# Nanobody contacts with a dUTPase-like protein

The target is a dUTPase-like domain-containing protein from Paenibacillus.

Target sequence: MSVFRLEAAPYTKVDSRYIESVDLTVSNIGAEPYEMLIHGYKPEGVFHVGLIHVPVGAVMSIPGLMTQYSSFGLLLVTNYHTFHTTGITAHVKNHGAVVAVFTQEDFTRMH

Starting nanobody, numbered sequentially rather than by an antibody scheme: QVQLQESGGGLVQAGGSLRLSCAASGSSIIVVLGGWYRQAPGKQRELVAHSFEDIPGQYADSVKGRFTISRDNAKNTVYLQMNSLKPEDTAVYYCNAFILDGRGRLPEYWGQGTQVTVSS

Structure prediction before any mutation:
């Protein structure tokens, strides 16, 4: 199991004051398919819970995660050890424009 | 196969408390995301609370400050402590979990539901 966590808050590296929404892209650069649980949470509640299947060589898109300028967390959990085989891109958006891009290197790896 | 077993529902007067339990059965399993949903008659099922590892519980606005989700990973059990109960909390409460099973998969499971009835 691998766990990737991105947290946003005001006046931090991932500055929630400028983030209306997030588009996630997940790529499998490994040799085996895996499943990924995606959990999005903010103080107002849970804004996303989804399980996706990620085939070998696939690029999966999870667009339009509405964070609405609140602090938030994103948890991405795979059923295998995928630290070296999971590509993550988070395009953070304000007024429909991408204002920053975060990658798997910007996520905290918990497992 | 993995099964979720709910307990702790029942009839309680307004202002009272109940503690729901959800035990996941199975060998070599890990409860990854566990939580509670509820459904009142004629309404859609709604999220009540979610728990992931040591991260603080996530709650619907209608229950914040009154309900507390917790977990015991050694027992593969998720709890919902419900305090200051109101008649509006009357519903069937369903345990929900995403569980890493002994086959190395991460399926979603649902309990059968437990009735909570809060009388005035």

All structures and outcomes here come from computer predictions of the interface, and none has been measured.

## The binder's CDR3 and CDR2 loops

What happens when the binder has tyrosine in place of Gln58 and glutamine in place of Leu106?

Computed binding goes down sharply. Gln58 originally lies against target Tyr41 and Val46, while Leu106 meets target Leu51 and makes a backbone hydrogen bond to target Glu35. The variant cannot be placed reliably, so lost hydrophobic contact at 106 is only a possible cause. The starting sequence remains the working design.

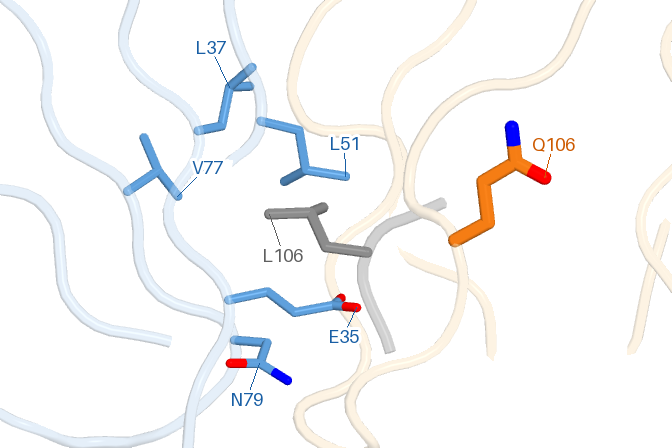
Glutamine (orange) in place of Leu106 (gray) is overlaid on the earlier pose, with target Glu35, Leu37 and Leu51 in blue. Dashes in these pictures mark polar contacts in a single prediction; only those that persist from model to model count as bonds in the text.

How does the binder fare with aspartate in place of Gly104 and serine in place of Leu106?

It is predicted to bind far more weakly, and the edits are dropped. Gly104 normally hydrogen-bonds through its backbone to target Asn79, but the new contacts are too uncertain to read. A small, polar serine may be a poor partner for target Leu51.

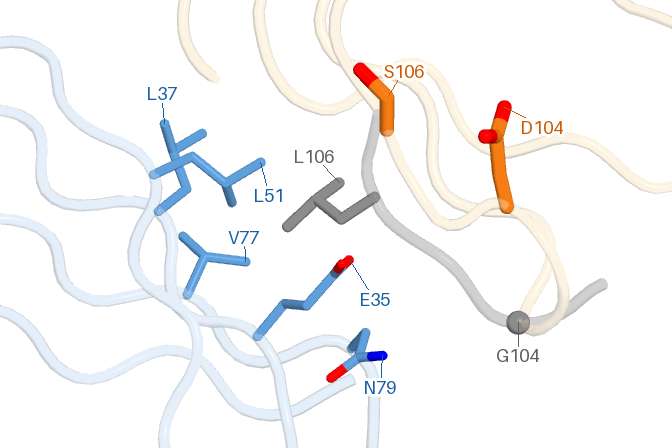
Serine in place of Leu106 and aspartate in place of Gly104 are overlaid on the earlier pose near target Leu51 and Asn79.

What follows from glycine in place of Asp54 and glutamine in place of Glu108?

This step is expected to help, and both edits enter the working design. Neither acid had a steady target contact. Gly54 in CDR2 now brushes target Arg5, Gln108 in CDR3 stays free, and binder Glu53 loses its hydrogen bond to target His111. These contacts do not explain the gain, though backbone freedom or reduced negative charge might.

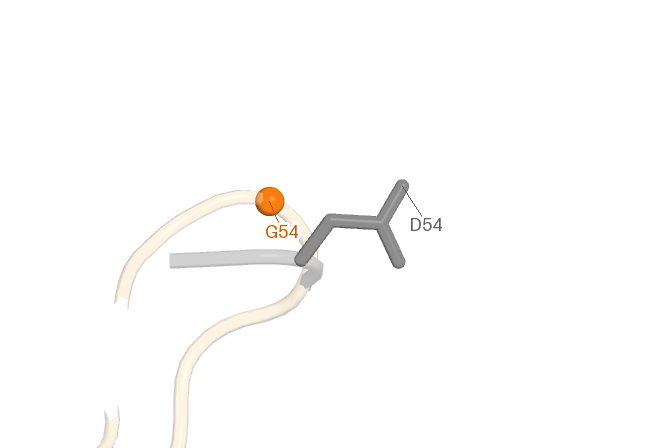
Glycine in place of Asp54 is shown with no target residue close enough to draw.

What about serine in place of Gly102, serine in place of Arg103 and asparagine in place of Gly104, all in CDR3?

The design is predicted to bind better, and all three are kept. Asn104 retains the backbone hydrogen bond to target Asn79, adds a bond to that residue's backbone, and rests against target Tyr80. Positions 102 and 103 have no steady contact before or after, which makes Asn104 a plausible but unproven source of the gain.

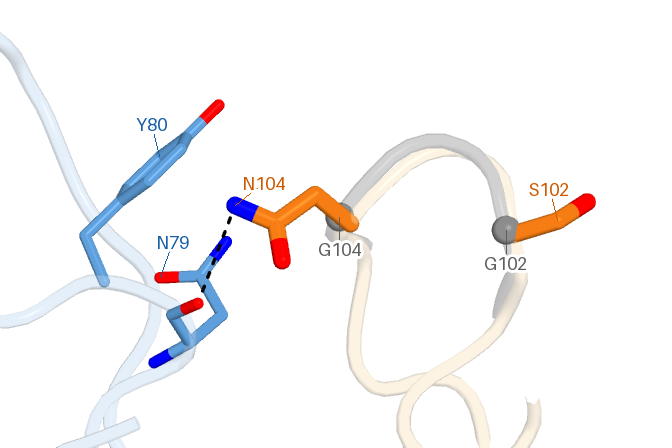
Asparagine in place of Gly104 and serine in place of Gly102 appear with target Asn79 and Tyr80.

Where does binding go with histidine in place of Arg105 and tryptophan in place of Leu106?

It is predicted to fall steeply, so neither edit stays. Position 105 is a marginal contact either way. Trp106 spreads beyond target Leu51 onto target residues 35 to 37 and 77 to 79. However, binder Val32 loses target Val77, binder His50 loses target His39, and binder Asn104 loses its added hydrogen bond. The bulky ring may gain its contacts by displacing others.

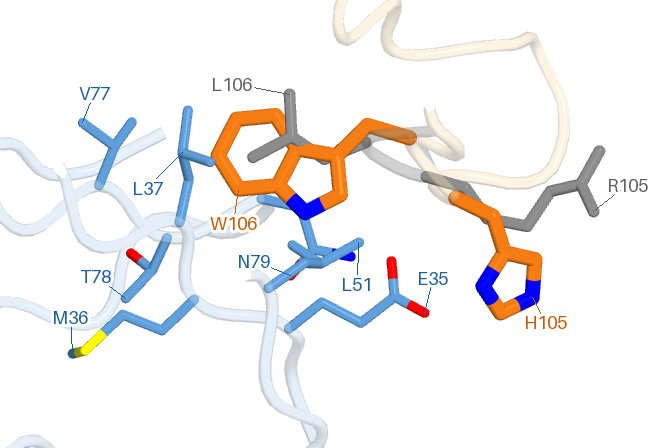
Tryptophan in place of Leu106 and histidine in place of Arg105 appear with target Glu35, Leu37, Leu51 and Asn79.

## CDR2 and nearby CDR1

What comes of leucine in place of Val32, in CDR1, with asparagine in place of Gly54?

The pair is expected to hurt badly and is discarded. Val32 reaches target Met1 and Val77, whereas the longer leucine keeps only Met1. Asn54 loses glycine's faint contacts with target Arg5 and Met110. Binder Glu53 regains its bond to target His111, evidently without compensating.

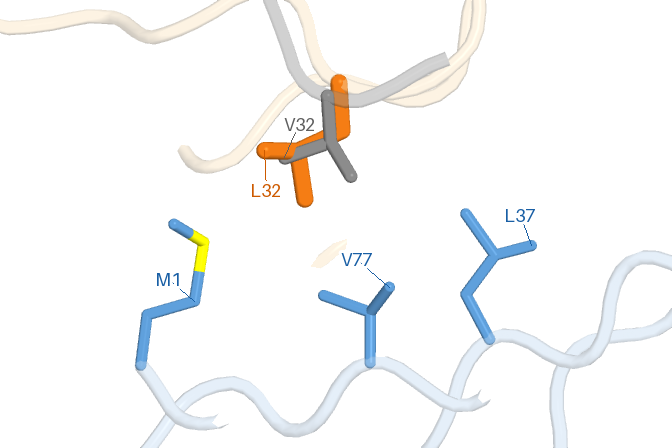
Leucine in place of Val32 is shown with target Met1, Leu37 and Val77.

How does the design respond to aspartate in place of Gly54, asparagine in place of Gln58 and arginine in place of Asn104?

It is predicted to bind worse, so the working design stands. Asn58 keeps target Tyr41 and adds Val46, and Arg104 preserves the contacts with target Asn79 and Tyr80. Asp54 has no lasting contact. Since the other two sites hold up, the loss of glycine is a reasonable suspect.

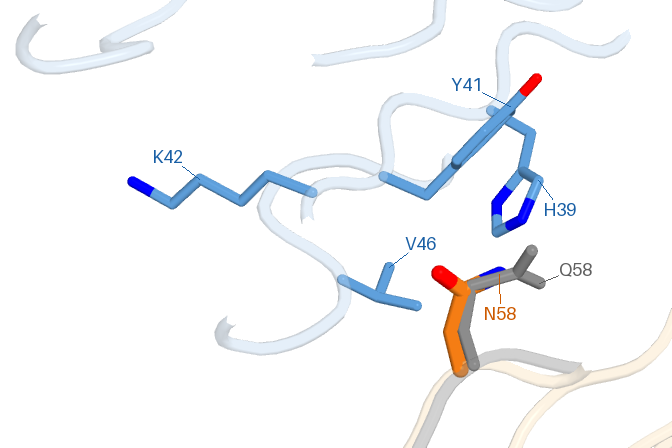
Asparagine in place of Gln58 is shown with target Tyr41 and Val46.

What is the effect of tyrosine in place of Phe52 and glutamate in place of Gly54?

Computed binding goes down, and both are set aside. Phe52 covers a hydrophobic patch formed by target Val3, Leu75 and Val77. Tyrosine keeps Leu75 but trades the valines for target Met110, perhaps because its hydroxyl suits that patch poorly. Glu54 gives up glycine's light contacts and finds no partner.

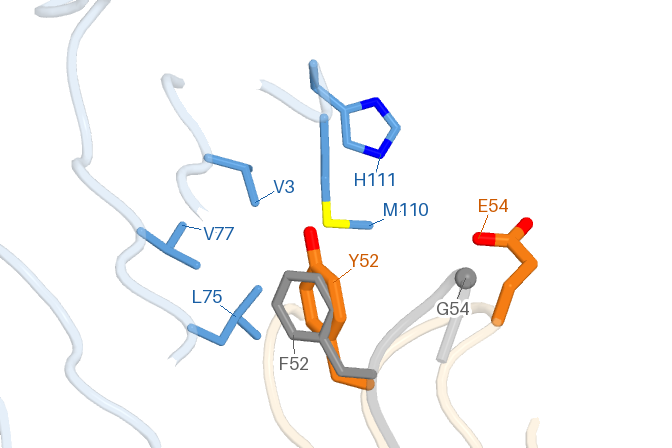
Tyrosine in place of Phe52 and glutamate in place of Gly54 appear with target Val3, Leu75, Val77 and Met110.

What if the binder carries glutamine in place of His50, tryptophan in place of Phe52 and proline in place of Arg105?

The step is predicted to diminish binding greatly and is not kept. It alters both His50, which meets target His39 and Val46, and the ring on the hydrophobic patch, while proline restricts the CDR3 backbone. No dependable arrangement of the complex emerges, so the cause remains open.

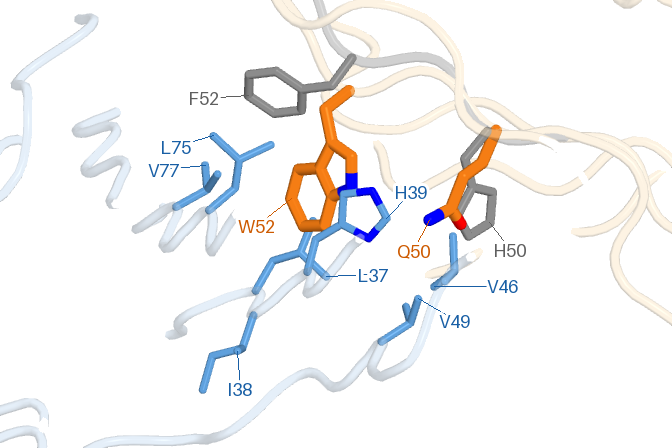
Tryptophan in place of Phe52 and glutamine in place of His50 are overlaid on the earlier pose near target His39, Val46 and Leu75.

## CDR3 and the aromatic contacts

What do methionine in place of Leu106 and alanine in place of Pro107 bring?

They are predicted to boost binding, and both join the working design. Met106 lacks leucine's backbone hydrogen bond but lies along target Glu35, Met36, Leu37, Leu51 and Asn79. Ala107 grazes target Leu51, which binder Phe98 now also reaches, and binder Gln58 gains target Val46. A flexible side chain may fit well here, or removing proline may let the loop settle.

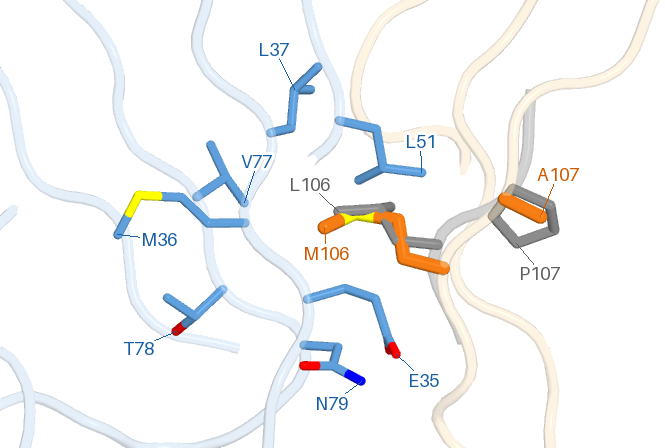
Methionine in place of Leu106 and alanine in place of Pro107 appear with target Glu35, Met36, Leu37 and Leu51.

How do tyrosine in place of Phe52 and isoleucine in place of Phe98 compare?

This variant is predicted to bind more weakly and is dropped. Tyr52 again loses target Val3. In CDR3, Phe98 spans target Leu37, Val49 and Leu51, but isoleucine reaches only Leu37. Reduced hydrophobic coverage at either site could be responsible.

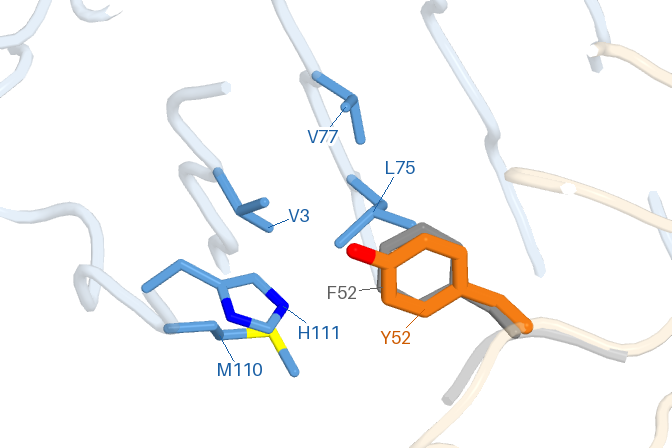
Tyrosine in place of Phe52 is shown with target Val3, Leu75 and Val77.

What results from methionine in place of Phe52, serine in place of Tyr59 and tyrosine in place of Gln108?

A large drop in computed binding rules the step out. Met52 misses target Val77, and positions 59 and 108 lose light contacts with target Gly45 and Leu51. Elsewhere, binder Leu33, Leu47 and Ile55 part from target Leu37, Val46 and Tyr41, respectively. Binder Tyr37 and His50 gain contacts, suggesting a broader shift in the fit.

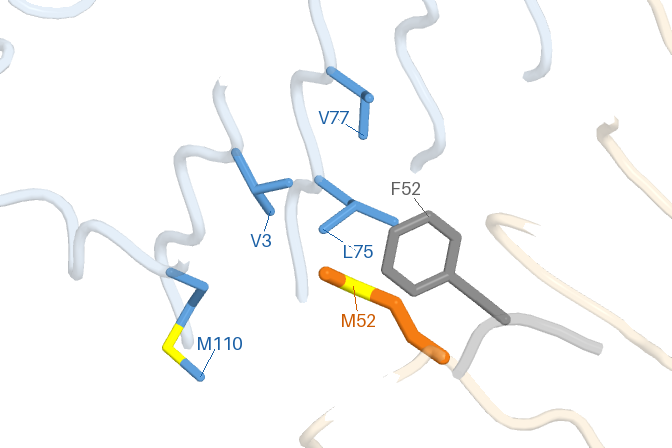
Methionine in place of Phe52 is shown with target Val3, Leu75 and Val77.

What happens with isoleucine in place of Val31 and serine in place of Asn104?

Computed binding stays about level, and the working design is unchanged. Position 31 in CDR1 has no steady target contact in either form. Serine, like asparagine, meets target Tyr80 and bonds to target Asn79 through its backbone, an interaction that needs no particular side chain.

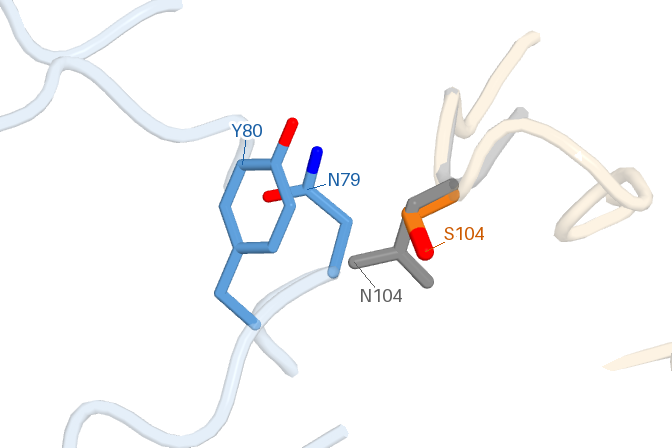
Serine in place of Asn104 is shown with target Asn79 and Tyr80.

## Across the target's strands and adjoining loops

How does the binder do with threonine in place of Ile55 and threonine in place of Leu100?

It is predicted to bind worse, so neither is retained. Ile55 in CDR2 lies against target Arg5, Tyr41 and Leu75, and Leu100 in CDR3 against target Met1 and Asn79. The threonines only skim Arg5 and Asn79, and binder Met106 loses target Met36. Smaller, more polar side chains probably leave these surfaces less well covered.

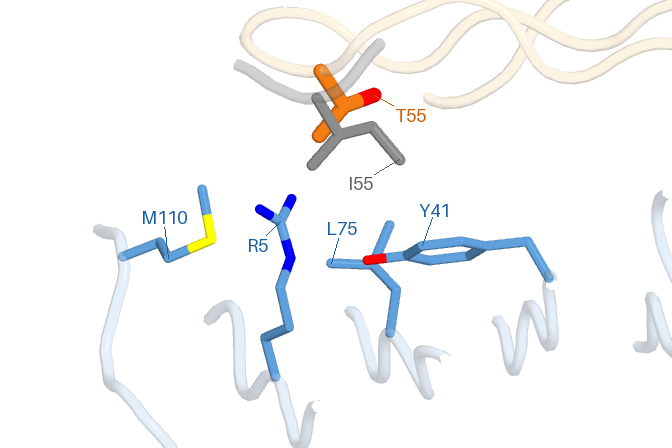
Threonine in place of Ile55 is shown with target Arg5, Tyr41 and Leu75.

What about glutamate in place of Phe52, tryptophan in place of Glu53 and asparagine in place of Tyr59?

The combination is expected to hurt and is left behind. Glu52 leaves target Val3 and Val77 and hydrogen-bonds to target His39, while Trp53 gains target Met1, Val3 and His111. Asn59 has no steady partner, and binder Lys64 loses its bond to the backbone of target Pro43. The new contacts apparently do not repay those lost.

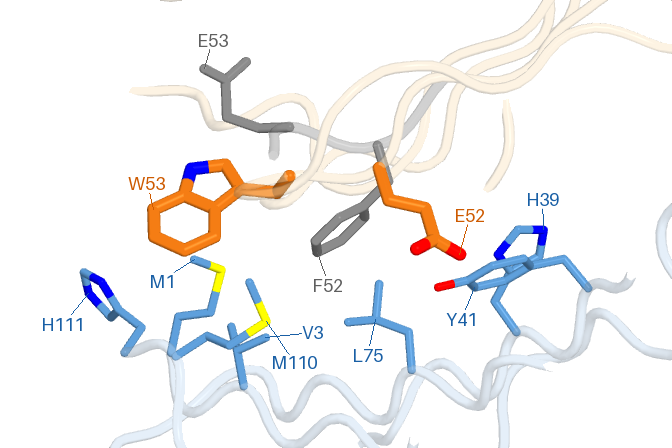
Glutamate in place of Phe52 and tryptophan in place of Glu53 appear with target Val3, His39, Leu75 and His111.

Where do glutamine in place of Gly54, leucine in place of Ile55 and aspartate in place of Leu100 lead?

Computed binding goes down, and the edits are discarded. Gln54 loses the faint contact with target Arg5, Leu55 exchanges target Tyr41 for Met110, and Asp100 loses target Met1. A charge beside that methionine may be unfavorable, though this step cannot isolate it.

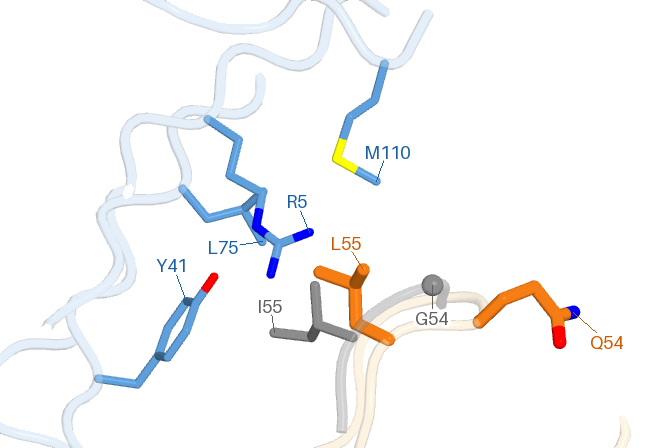
Leucine in place of Ile55 and glutamine in place of Gly54 appear with target Arg5, Tyr41, Leu75 and Met110.

What follows from proline in place of Phe98 and lysine in place of Leu100?

The binder is predicted to bind far worse, and the working design stands. Its position on the target becomes uncertain, so no new contacts can be assigned. Removing the ring over target Leu37, Val49 and Leu51, distorting the backbone, or adding charge near target Met1 could each contribute.

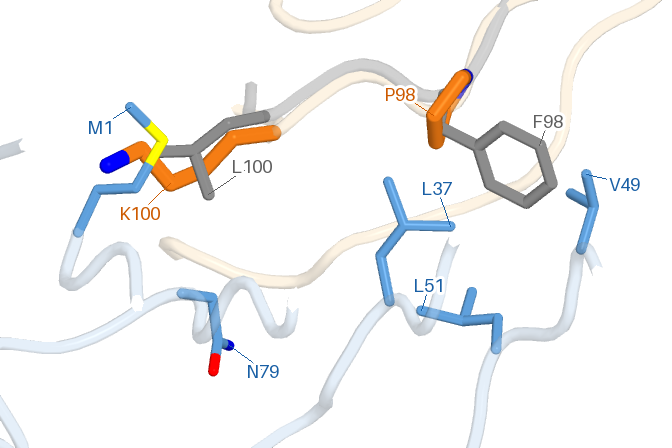
Proline in place of Phe98 and lysine in place of Leu100 are overlaid on the earlier pose near target Met1, Leu37 and Val49.

What is the effect of valine in place of Ile55, leucine in place of Met106 and glutamate in place of Gln108?

Predicted binding hardly moves, and the edits are not adopted. Val55 keeps only target Tyr41, Leu106 holds target Glu35, Leu51 and Asn79, and position 108 still brushes Leu51. Similar hydrophobic residues seem tolerated despite reduced contact. This also cautions against crediting the earlier gains to Met106 or Gln108 alone.

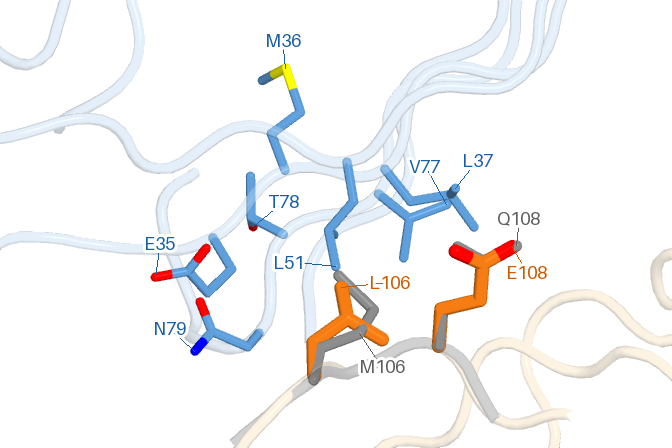
Leucine in place of Met106 and glutamate in place of Gln108 appear with target Glu35, Leu51 and Asn79.

How does the design fare with threonine in place of Val32, phenylalanine in place of Tyr59 and valine in place of Phe98?

It is predicted to bind much more weakly, and none is kept. Thr32 loses target Val77, and Val98 keeps target Leu37 and Leu51 but falls short of Val49. Phe59 remains peripheral, so poorer hydrophobic contact at 32 or 98 is the likelier explanation.

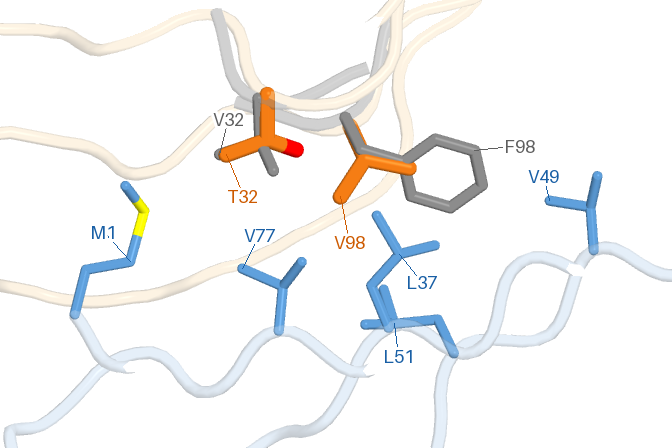
Valine in place of Phe98 and threonine in place of Val32 appear with target Leu37, Val49, Leu51 and Val77.

## The whole interface

The best design overall carries Gly54, Ser102, Ser103, Asn104, Met106, Ala107 and Gln108. It is predicted to bind far more tightly than the starting nanobody, with a confidently modelled interface.

Final sequence: QVQLQESGGGLVQAGGSLRLSCAASGSSIIVVLGGWYRQAPGKQRELVAHSFEGIPGQYADSVKGRFTISRDNAKNTVYLQMNSLKPEDTAVYYCNAFILDSSNRMAQYWGQGTQVTVSS

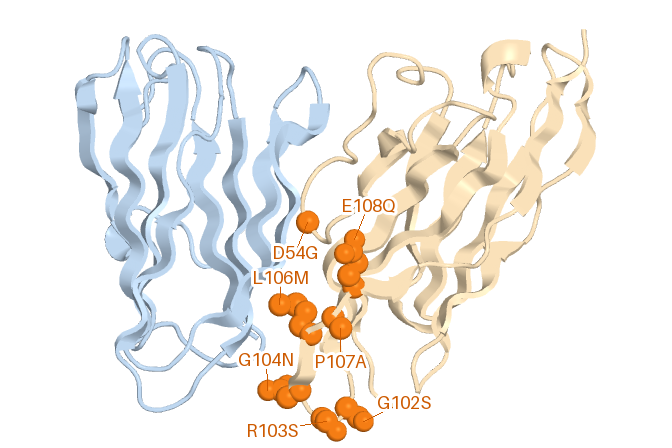
The final complex shows the target in pale blue and the binder in pale orange, with side chains that differ from the start as orange spheres.

The predictions favor a binder that covers the target's hydrophobic strands. Phenylalanine suits binder position 52, over target Val3, Leu75 and Val77, and position 98, over target Leu37, Val49 and Leu51. Around them, the favored binder residues are valine at 32, isoleucine or valine at 55, leucine at 100, and methionine or leucine at 106, followed by alanine. Glycine is preferred at 54, and asparagine or serine serves at 104 beside target Asn79 and Tyr80. Binder Leu33, Leu47, His50, Gln58 and Lys64 complete the interface, though none is tested alone.

The predictions disfavor replacing either phenylalanine, putting polar residues at the hydrophobic contacts, and adding bulk such as leucine at 32 or tryptophan at 106. Because every step combines edits, these preferences are inferences, and together they favor preserving the fit of the whole interface over adding contacts at one site.